Designing a minibinder for Streptomyces glyoxalase

The target is a glyoxalase from Streptomyces, or possibly one domain of it.

Target sequence: MEIKAFIIDAVDPEPVAAFWSELLDWPVAGRTGPYIWLRRENGTVLGIQRVDERKTVKNRMHLDLAASDFAAEQRRVEALGGRRLEGYDDGGFLVMADPEGNEFCIIPDEPFDLDDEGRTNYQS

Starting binder sequence: SAVTREDISSEKLSEGVYEVRVDLYLPPDVSAKDAGFLLFDALDEFLAAGGISDGRARSIEADIEPREDDLYAMNVFEVDVDQ

Predicted starting complex, target first:
């Protein structure tokens, strides 16, 4: 058994697909029924599925996206119609939302640093 | 596979840019999700068989266009010829 795709639900799938396509630099690779498919080359597929019901609670799955410049990526997310979610403790990452509030994280692109005693440290 | 008929062709639109047309004929009980995956399988097999010889390709834009009562798809790829 293999993972073939990840699916994000949307009431209005076109703006949500445009957001993820620009954010990931993954082109729209096709549309079938309620699905807009994003794919880079022959890799994993991200599908945006049209649904009737609005999101009312926090999602129980999310993507982690690696980046080196958090402030720049936050501005890009906001320019694309997403937003930063506030109220999370600083764990060294940002919690973001797409245009319909689907959560994802921006995480460090680099590995952790070790301090002088060889312990893992996410602060640099 | 649920595909009853498959027609694939490509056309060079400009330097490094190709259109690949994939027409899949599917029974009416094939789900929209399975239709999407069948499209990608057909495209991947065509590319693996050397259907575009000038390097790697990636999808730029794709649409599903019903033909008669069957489901089919069209993809436009941009191929980087500098590799």
């Amino acid at each position: 058994m293999e993972i073939k795709a990840f699916i994000i639900d949307a009431v209005d799938p076109e703006p949500v697909a445009a957001f993820w396509s620009e954010l990931l630099d993954w082109p729209v690779a096709g549309r079938t029924g309620p699905y807009i498919w994003l794919r880079r080359e022959n890799g994993t597929v991200l599908g945006i599925q049209r649904v009737d019901e609005r999101k009312t609670v926090k999602n129980r799955m999310h993507l982690d996206l690696a980046a080196s410049d958090f402030a720049a990526e936050q501005r890009r997310v906001e320019a694309l119609g997403g937003r930063r979610l506030e109220g999370y403790d600083d764990g060294g990452f940002l919690v973001m939302a797409d245009p319909e509030g689907n959560e994802f994280c921006i995480i460090p692109d680099e590995p952790f640093d070790l301090d002088d005693e060889g312990r893992t440290n996410y602060q640099s | 596979s649920a595909v009853t008929r498959e027609d694939i062709s490509s056309e060079k639109l400009s330097e490094g840019v190709y259109e690949v047309r994939v027409d899949l004929y599917l029974p009416p009980d094939v789900s929209a999700k399975d239709a999407g995956f069948l499209l990608f399988d057909a495209l991947d097999e065509f590319l693996a068989a050397g259907g575009i010889s000038d390097g790697r390709a990636r999808s730029i834009e794709a649409d599903i266009e019903p033909r008669e009562d069957d489901l089919y798809a069209m993809n436009v790829f941009e191929v980087d010829v500098d590799q």

All structures and effects on binding described here come from a structure prediction model, not from laboratory measurements.

1. What does D54S+I64L, changing a loop and strand 3 of the binder, do to the starting design? Predicted binding is far stronger, and this variant becomes the incumbent. Binder Asp54 has no stable contact, whereas Ser54 grazes target Glu41 and Asn42, so removing a negative charge near Glu41 may help. Leu64 rests on target Thr32, as Ile64 does. Elsewhere, binder Ser59 gains packing on target Gly30 and binder Asn75 a hydrogen bond to the target's Arg31 backbone, while binder Ala32 stops packing on Thr32. Neither mutation can be credited alone.

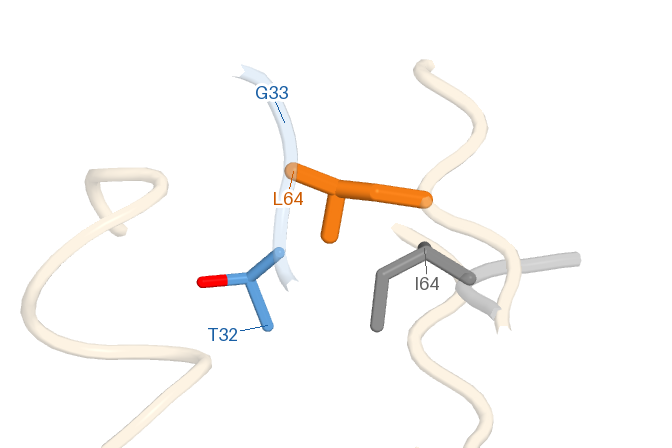
I64L beside target Thr32 and Gly33, with the old side chain in gray, the new one in orange and target residues in blue. Dashes in these pictures mark polar contacts in a single prediction; the discussion ignores those that don't recur across predictions.

2. How does F77D, in binder strand 4, compare with the incumbent? It ranks far worse and is set aside. Binder Phe77 only brushes target Ala29, yet with aspartate there the binder cannot be placed reliably on the target. So light a contact hardly explains the drop; the ring may instead support the binder's own fold.

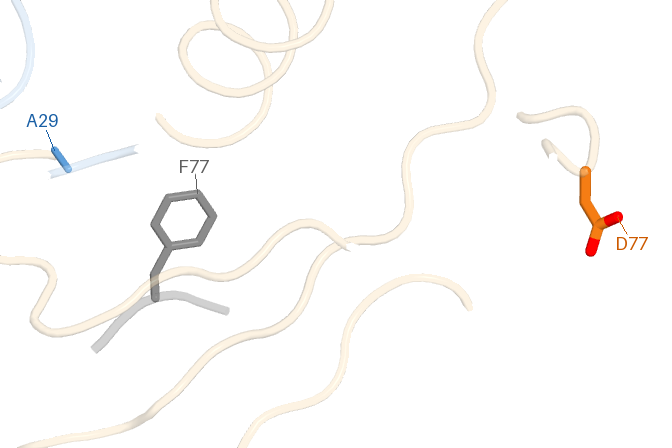
F77D near target Ala29, with the variant overlaid on the incumbent's pose.

3. What happens with G36Y+F40R in binder helix 1? Predicted binding is much weaker, so the incumbent stays. Binder Gly36 lightly touches target Thr32 and Trp37, while binder Phe40 lies against target Ala29, Gly30, Trp37, Arg39 and Val45. The variant yields no dependable complex. Arginine plausibly suits this largely nonpolar patch poorly, especially beside the positive Arg39, but the tyrosine may contribute too.

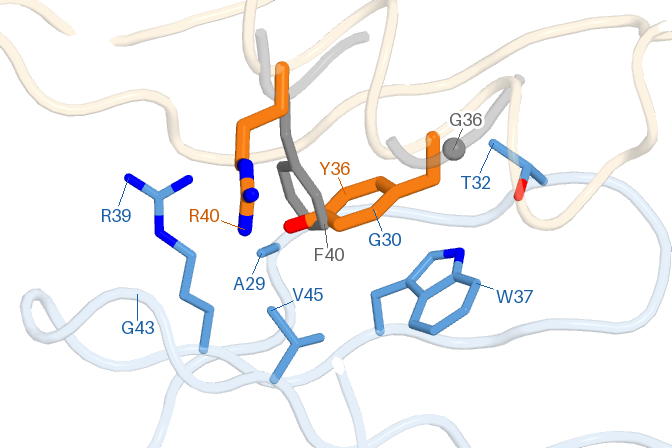
G36Y+F40R with target Ala29, Gly30, Thr32, Trp37, Arg39 and Val45.

4. How does F37I+F40A, in the same helix, fare? The pair is expected to reduce affinity greatly and is dropped. In the incumbent, Phe37 covers target Lys4, Trp37 and Val45, sharing the last two with binder Phe40. With both rings replaced, the binder's placement is uncertain. Smaller side chains probably bury too little of this surface, though their separate effects are unknown.

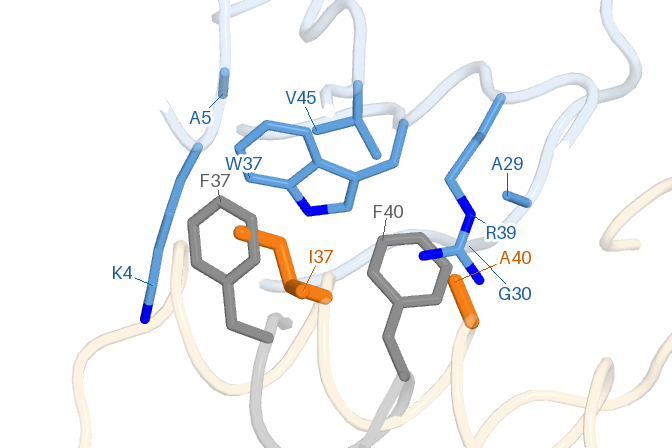
F37I+F40A among target Lys4, Ala29, Trp37, Arg39 and Val45.

5. What is the effect of F77A in binder strand 4? This variant ranks far worse, leaving the incumbent in place. The faint contact with target Ala29 again gives way to a complex too uncertain to interpret. Alanine is neutral, so charge cannot be the whole explanation at this position. Both replacements remove a large hydrophobic ring, which fits a structural role for binder Phe77.

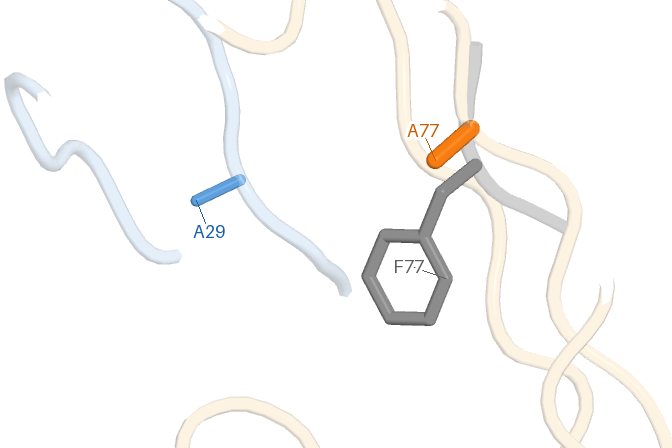
F77A next to target Ala29.

6. Does F40V in binder helix 1 change the ranking? It ranks worse and is not kept. Val40 still meets target Ala29 and Arg39 but loses the phenylalanine's contacts with target Gly30, Trp37 and Val45. Binder Ser59 gains a hydrogen bond to target Arg31, apparently too little to compensate. Valine is hydrophobic but seems too short to span the patch.

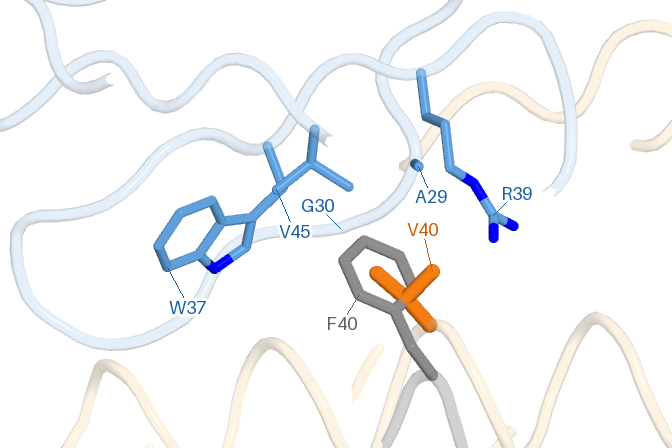
F40V facing target Ala29, Gly30, Trp37, Arg39 and Val45.

7. What does G36Y do on its own in helix 1? Predicted binding is weaker, and the binder keeps Gly36. Where glycine makes only glancing contact, Tyr36 presses on target Gly30, Thr32 and Trp37, and binder Asp44 now meets target Asn42. However, binder Ala32 loses its backbone hydrogen bond to Thr32 and its packing on target Tyr35, and binder Ser59 leaves Gly30. The ring may wedge this end of the helix away from the target.

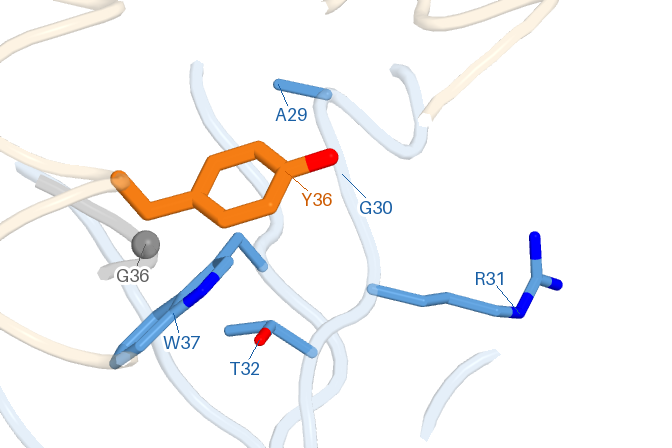
G36Y with target Gly30, Thr32 and Trp37.

8. What does G55Y do in the binder loop before strand 3? It is expected to enhance affinity, and the variant takes over as incumbent. Gly55 just skims target Arg40 and Glu41, whereas Tyr55 settles against target Asn42, with no contacts lost elsewhere. This loop seems to have room for a ring that adds contact surface.

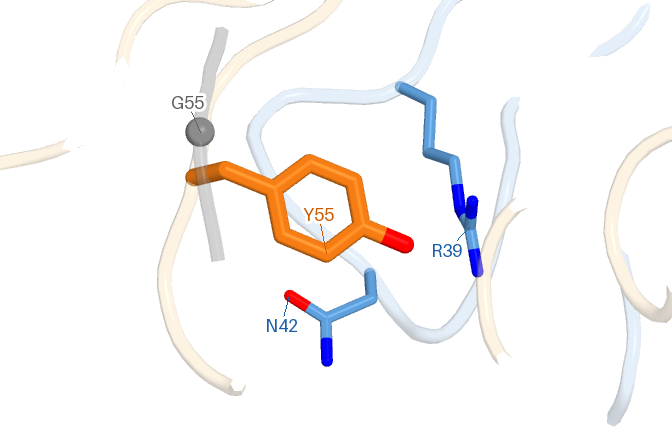
G55Y near target Arg39 and Asn42.

9. How does A32V, in binder helix 1, compare? Predicted binding is about the same, so Ala32 stays. Val32 keeps the backbone hydrogen bond to target Thr32 and the packing on target Tyr35, and also reaches target Gly33. Binder Asn75 gains a hydrogen bond to the target's Ala29 backbone, and binder Arg56 is no longer near the like-charged target Arg40. These favorable-looking changes bring no clear advantage.

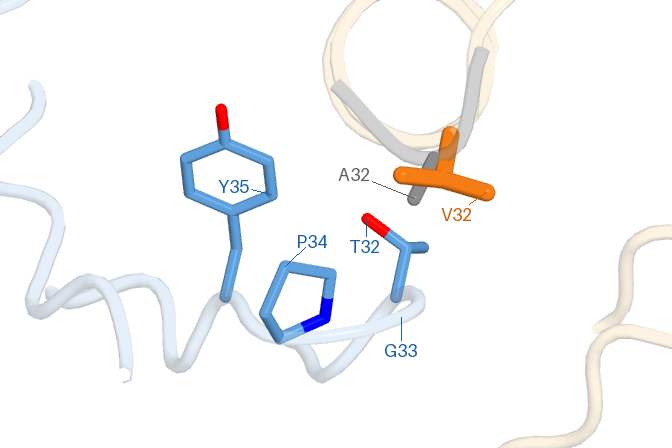
A32V alongside target Thr32, Gly33, Pro34 and Tyr35.

10. What follows from R56N+L64N, both in binder strand 3? The variant ranks far worse and is discarded. Arg56 forms a salt bridge with target Asp25 and a hydrogen bond to its backbone; Asn56 instead touches target Glu41 and bonds to that backbone. Asn64 keeps leucine's contact with target Thr32 and adds a hydrogen bond to the target's Arg31 backbone. Losing the charge pair is a plausible cost, but so is making position 64 polar.

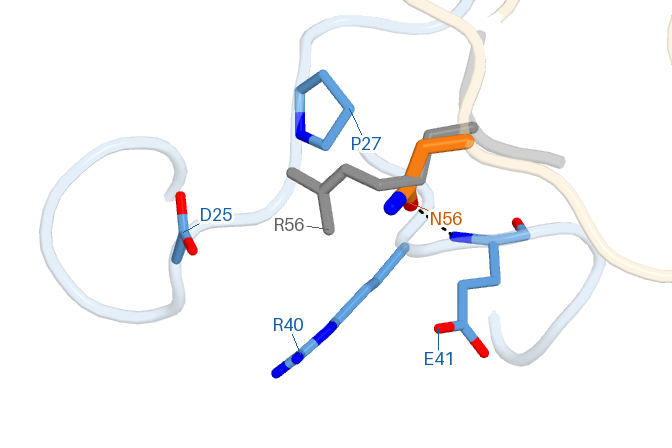
R56N with target Asp25, Pro27, Arg40 and Glu41.

11. How does D82N, in the binder's C-terminal loop, fare? Predicted binding is stronger, making this the new incumbent. Neither Asp82 nor Asn82 holds a lasting target contact, so the effect appears indirect. Binder Tyr55 gains a backbone hydrogen bond to target Asn42, binder Asn75 bonds to the target's Ala29 backbone, and binder Gln83 rests on target Glu41. Binder Arg56 also ends up away from target Arg40. Removing a negative charge may let the tail approach the acidic Glu41.

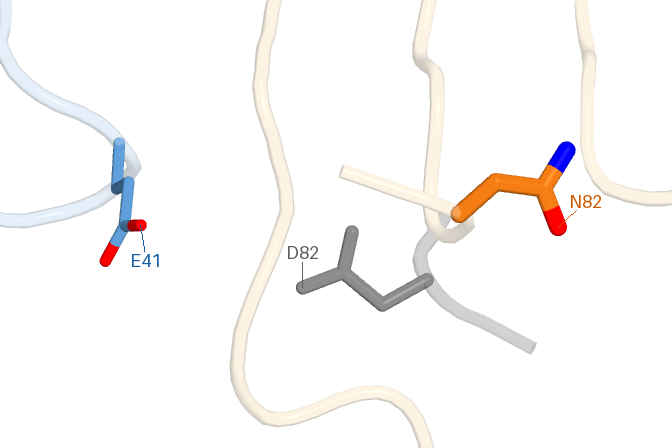
D82N shown with target Glu41.

12. What comes of K33Q in binder helix 1? It is expected to reduce affinity, so Lys33 remains. Both side chains lie against target Tyr35 and Trp37, but the variant loses the contacts that binder Tyr55, Asn75 and Gln83 gain with D82N. Lysine's long chain and positive charge may suit the aromatic rings better, although the local contacts do not explain the difference.

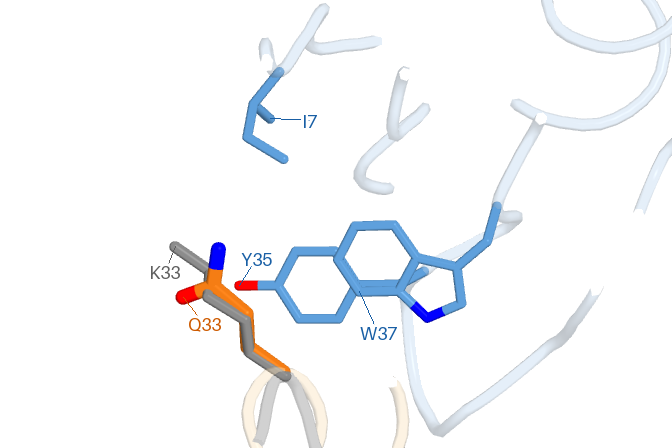
K33Q beside target Ile7, Tyr35 and Trp37.

13. Where does L64R, in binder strand 3, rank? It ranks far worse than the incumbent, which stands. Leu64 simply leans on target Thr32. Arg64 also touches target Arg31 and Gly33 and hydrogen-bonds to the target backbone at Gly33 and Tyr35, but brings its positive charge close to Arg31. New contacts form at binder Ala35, Arg58 and Asn75, while those gained with D82N disappear. Repulsion and rearrangement may outweigh the additions.

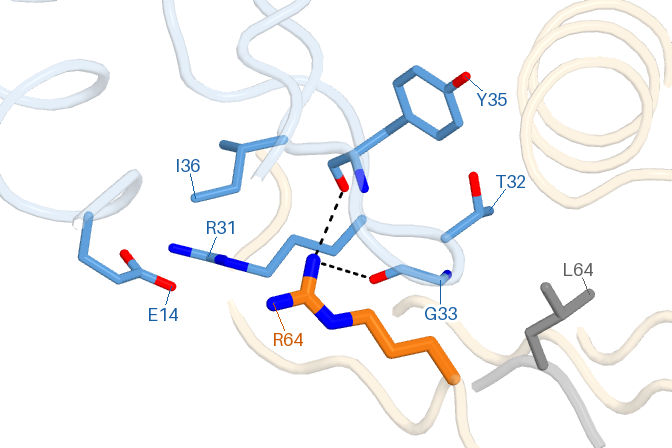
L64R among target Arg31, Thr32, Gly33 and Tyr35.

14. What does F40I do in binder helix 1? Predicted binding is far weaker, and Phe40 is retained. The phenylalanine spans target Ala29, Trp37, Arg39 and Val45, of which Ile40 keeps only Trp37. Binder Asp41 gains a salt bridge with target Lys4, but binder Arg56 again sits near target Arg40. As with valine, a branched aliphatic side chain seems unable to replace a broad, flat ring.

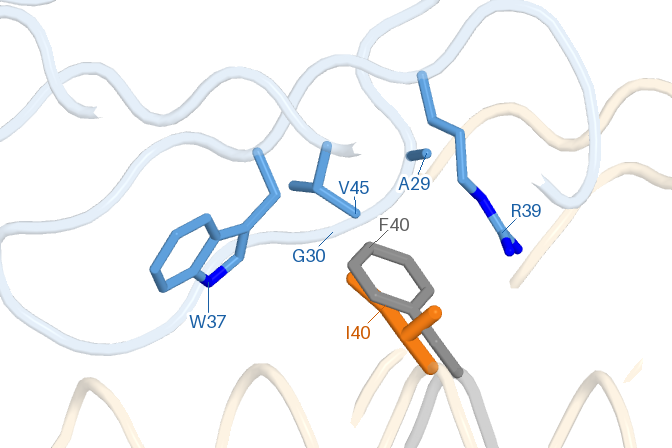
F40I with target Ala29, Gly30, Trp37, Arg39 and Val45.

15. How does the design respond to A32K in helix 1? The mutation is expected to reduce affinity and is not carried forward. Binder Lys32 preserves alanine's contacts with target Thr32 and Tyr35 and adds target Gly33 and Pro34, while binder Tyr55 loses its backbone hydrogen bond to target Asn42. Since valine is tolerated here, lysine's length or charge may be the drawback.

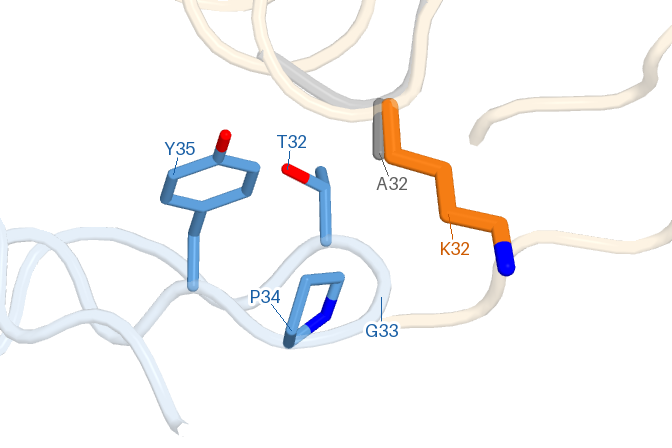
A32K next to target Thr32, Gly33, Pro34 and Tyr35.

16. What is the effect of R58L in binder strand 3? It ranks worse, and the incumbent holds. Arg58 only grazes target Pro27, Val28 and Ala29, whereas Leu58 sits against Val28. Binder Phe40 and Ser59 gain contact with target Gly30, and binder Ser54 hydrogen-bonds to target Glu41. In exchange, binder Asn75 loses its bond to Ala29 and binder Gln83 leaves Glu41. This mixed picture offers no clear cause.

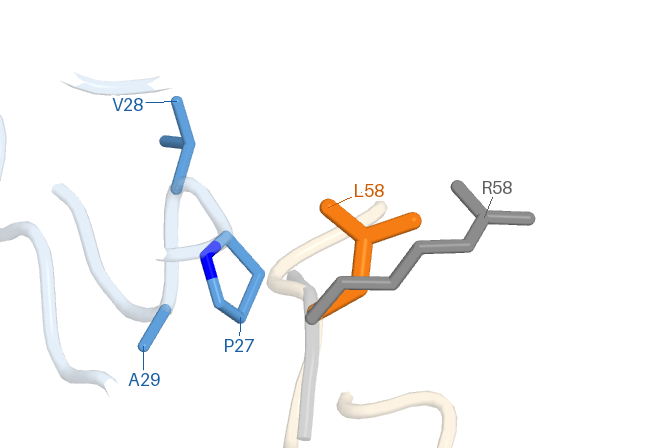
R58L alongside target Pro27, Val28 and Ala29.

17. What happens with S59A, also in binder strand 3? Predicted binding is essentially unchanged, and the incumbent keeps Ser59. Ala59 retains the backbone-to-backbone hydrogen bond with target Val28, while its packing shifts from target Ala29 to Gly30, which binder Phe40 now touches too. The contacts gained with D82N are lost, with binder Asn75 bonding to the target's Arg31 backbone instead, so those contacts alone do not determine the ranking. Position 59 probably contributes mainly through its backbone.

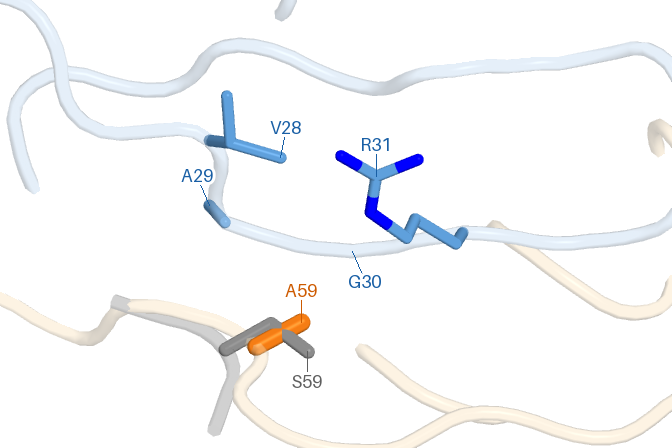
S59A with target Val28, Ala29, Gly30 and Arg31.

The best design overall is variant 11, which carries D54S+G55Y+I64L+D82N. It ranks far better than the starting design, and its interface is predicted with confidence.

Final binder sequence: SAVTREDISSEKLSEGVYEVRVDLYLPPDVSAKDAGFLLFDALDEFLAAGGISSYRARSIEADLEPREDDLYAMNVFEVDVNQ

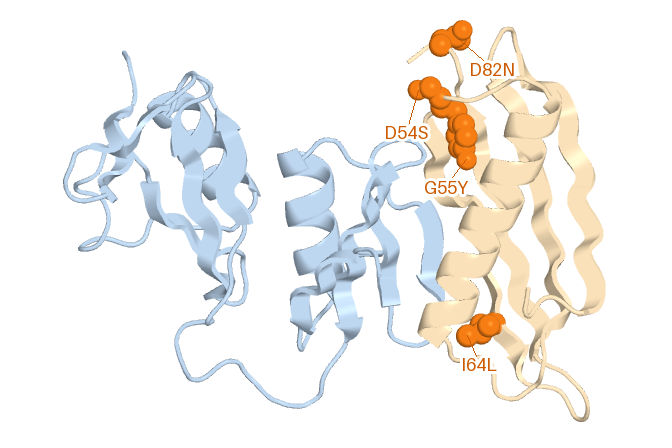
The whole final complex, with the target in pale blue, the binder in pale orange and side chains that differ from the start as orange spheres.

Against this target, the predictions favor a binder helix that lays aromatic rings on the strands around target Trp37. Binder Phe40 is the clearest case, spanning target Ala29, Trp37, Arg39 and Val45 as neither valine nor isoleucine does. Binder Phe37 covers the adjoining surface, though it is never changed alone. On the same helix, lysine is preferred to glutamine at position 33, against target Tyr35 and Trp37, and binder Asp44 pairs with target Arg39. Small residues suit the rest of this face: alanine or valine at 32, and glycine over tyrosine at 36.

Along binder strand 3, the favored arrangement has Arg56 paired with target Asp25, arginine over leucine at 58, serine or alanine at 59 bonding through its backbone to target Val28, and Leu64 on target Thr32. Near target Glu41 and Asn42, the predictions favor uncharged binder loops, with Tyr55, Asn82 and Ser54, although Ser54 is introduced only together with Leu64.

The predictions argue against removing the binder's rings at 40 or 77, putting lysine at 32, or placing a positive charge at 64 beside target Arg31. Added contacts do not guarantee stronger predicted binding, and a residue that scarcely meets the target, such as binder Phe77, can still be worth keeping.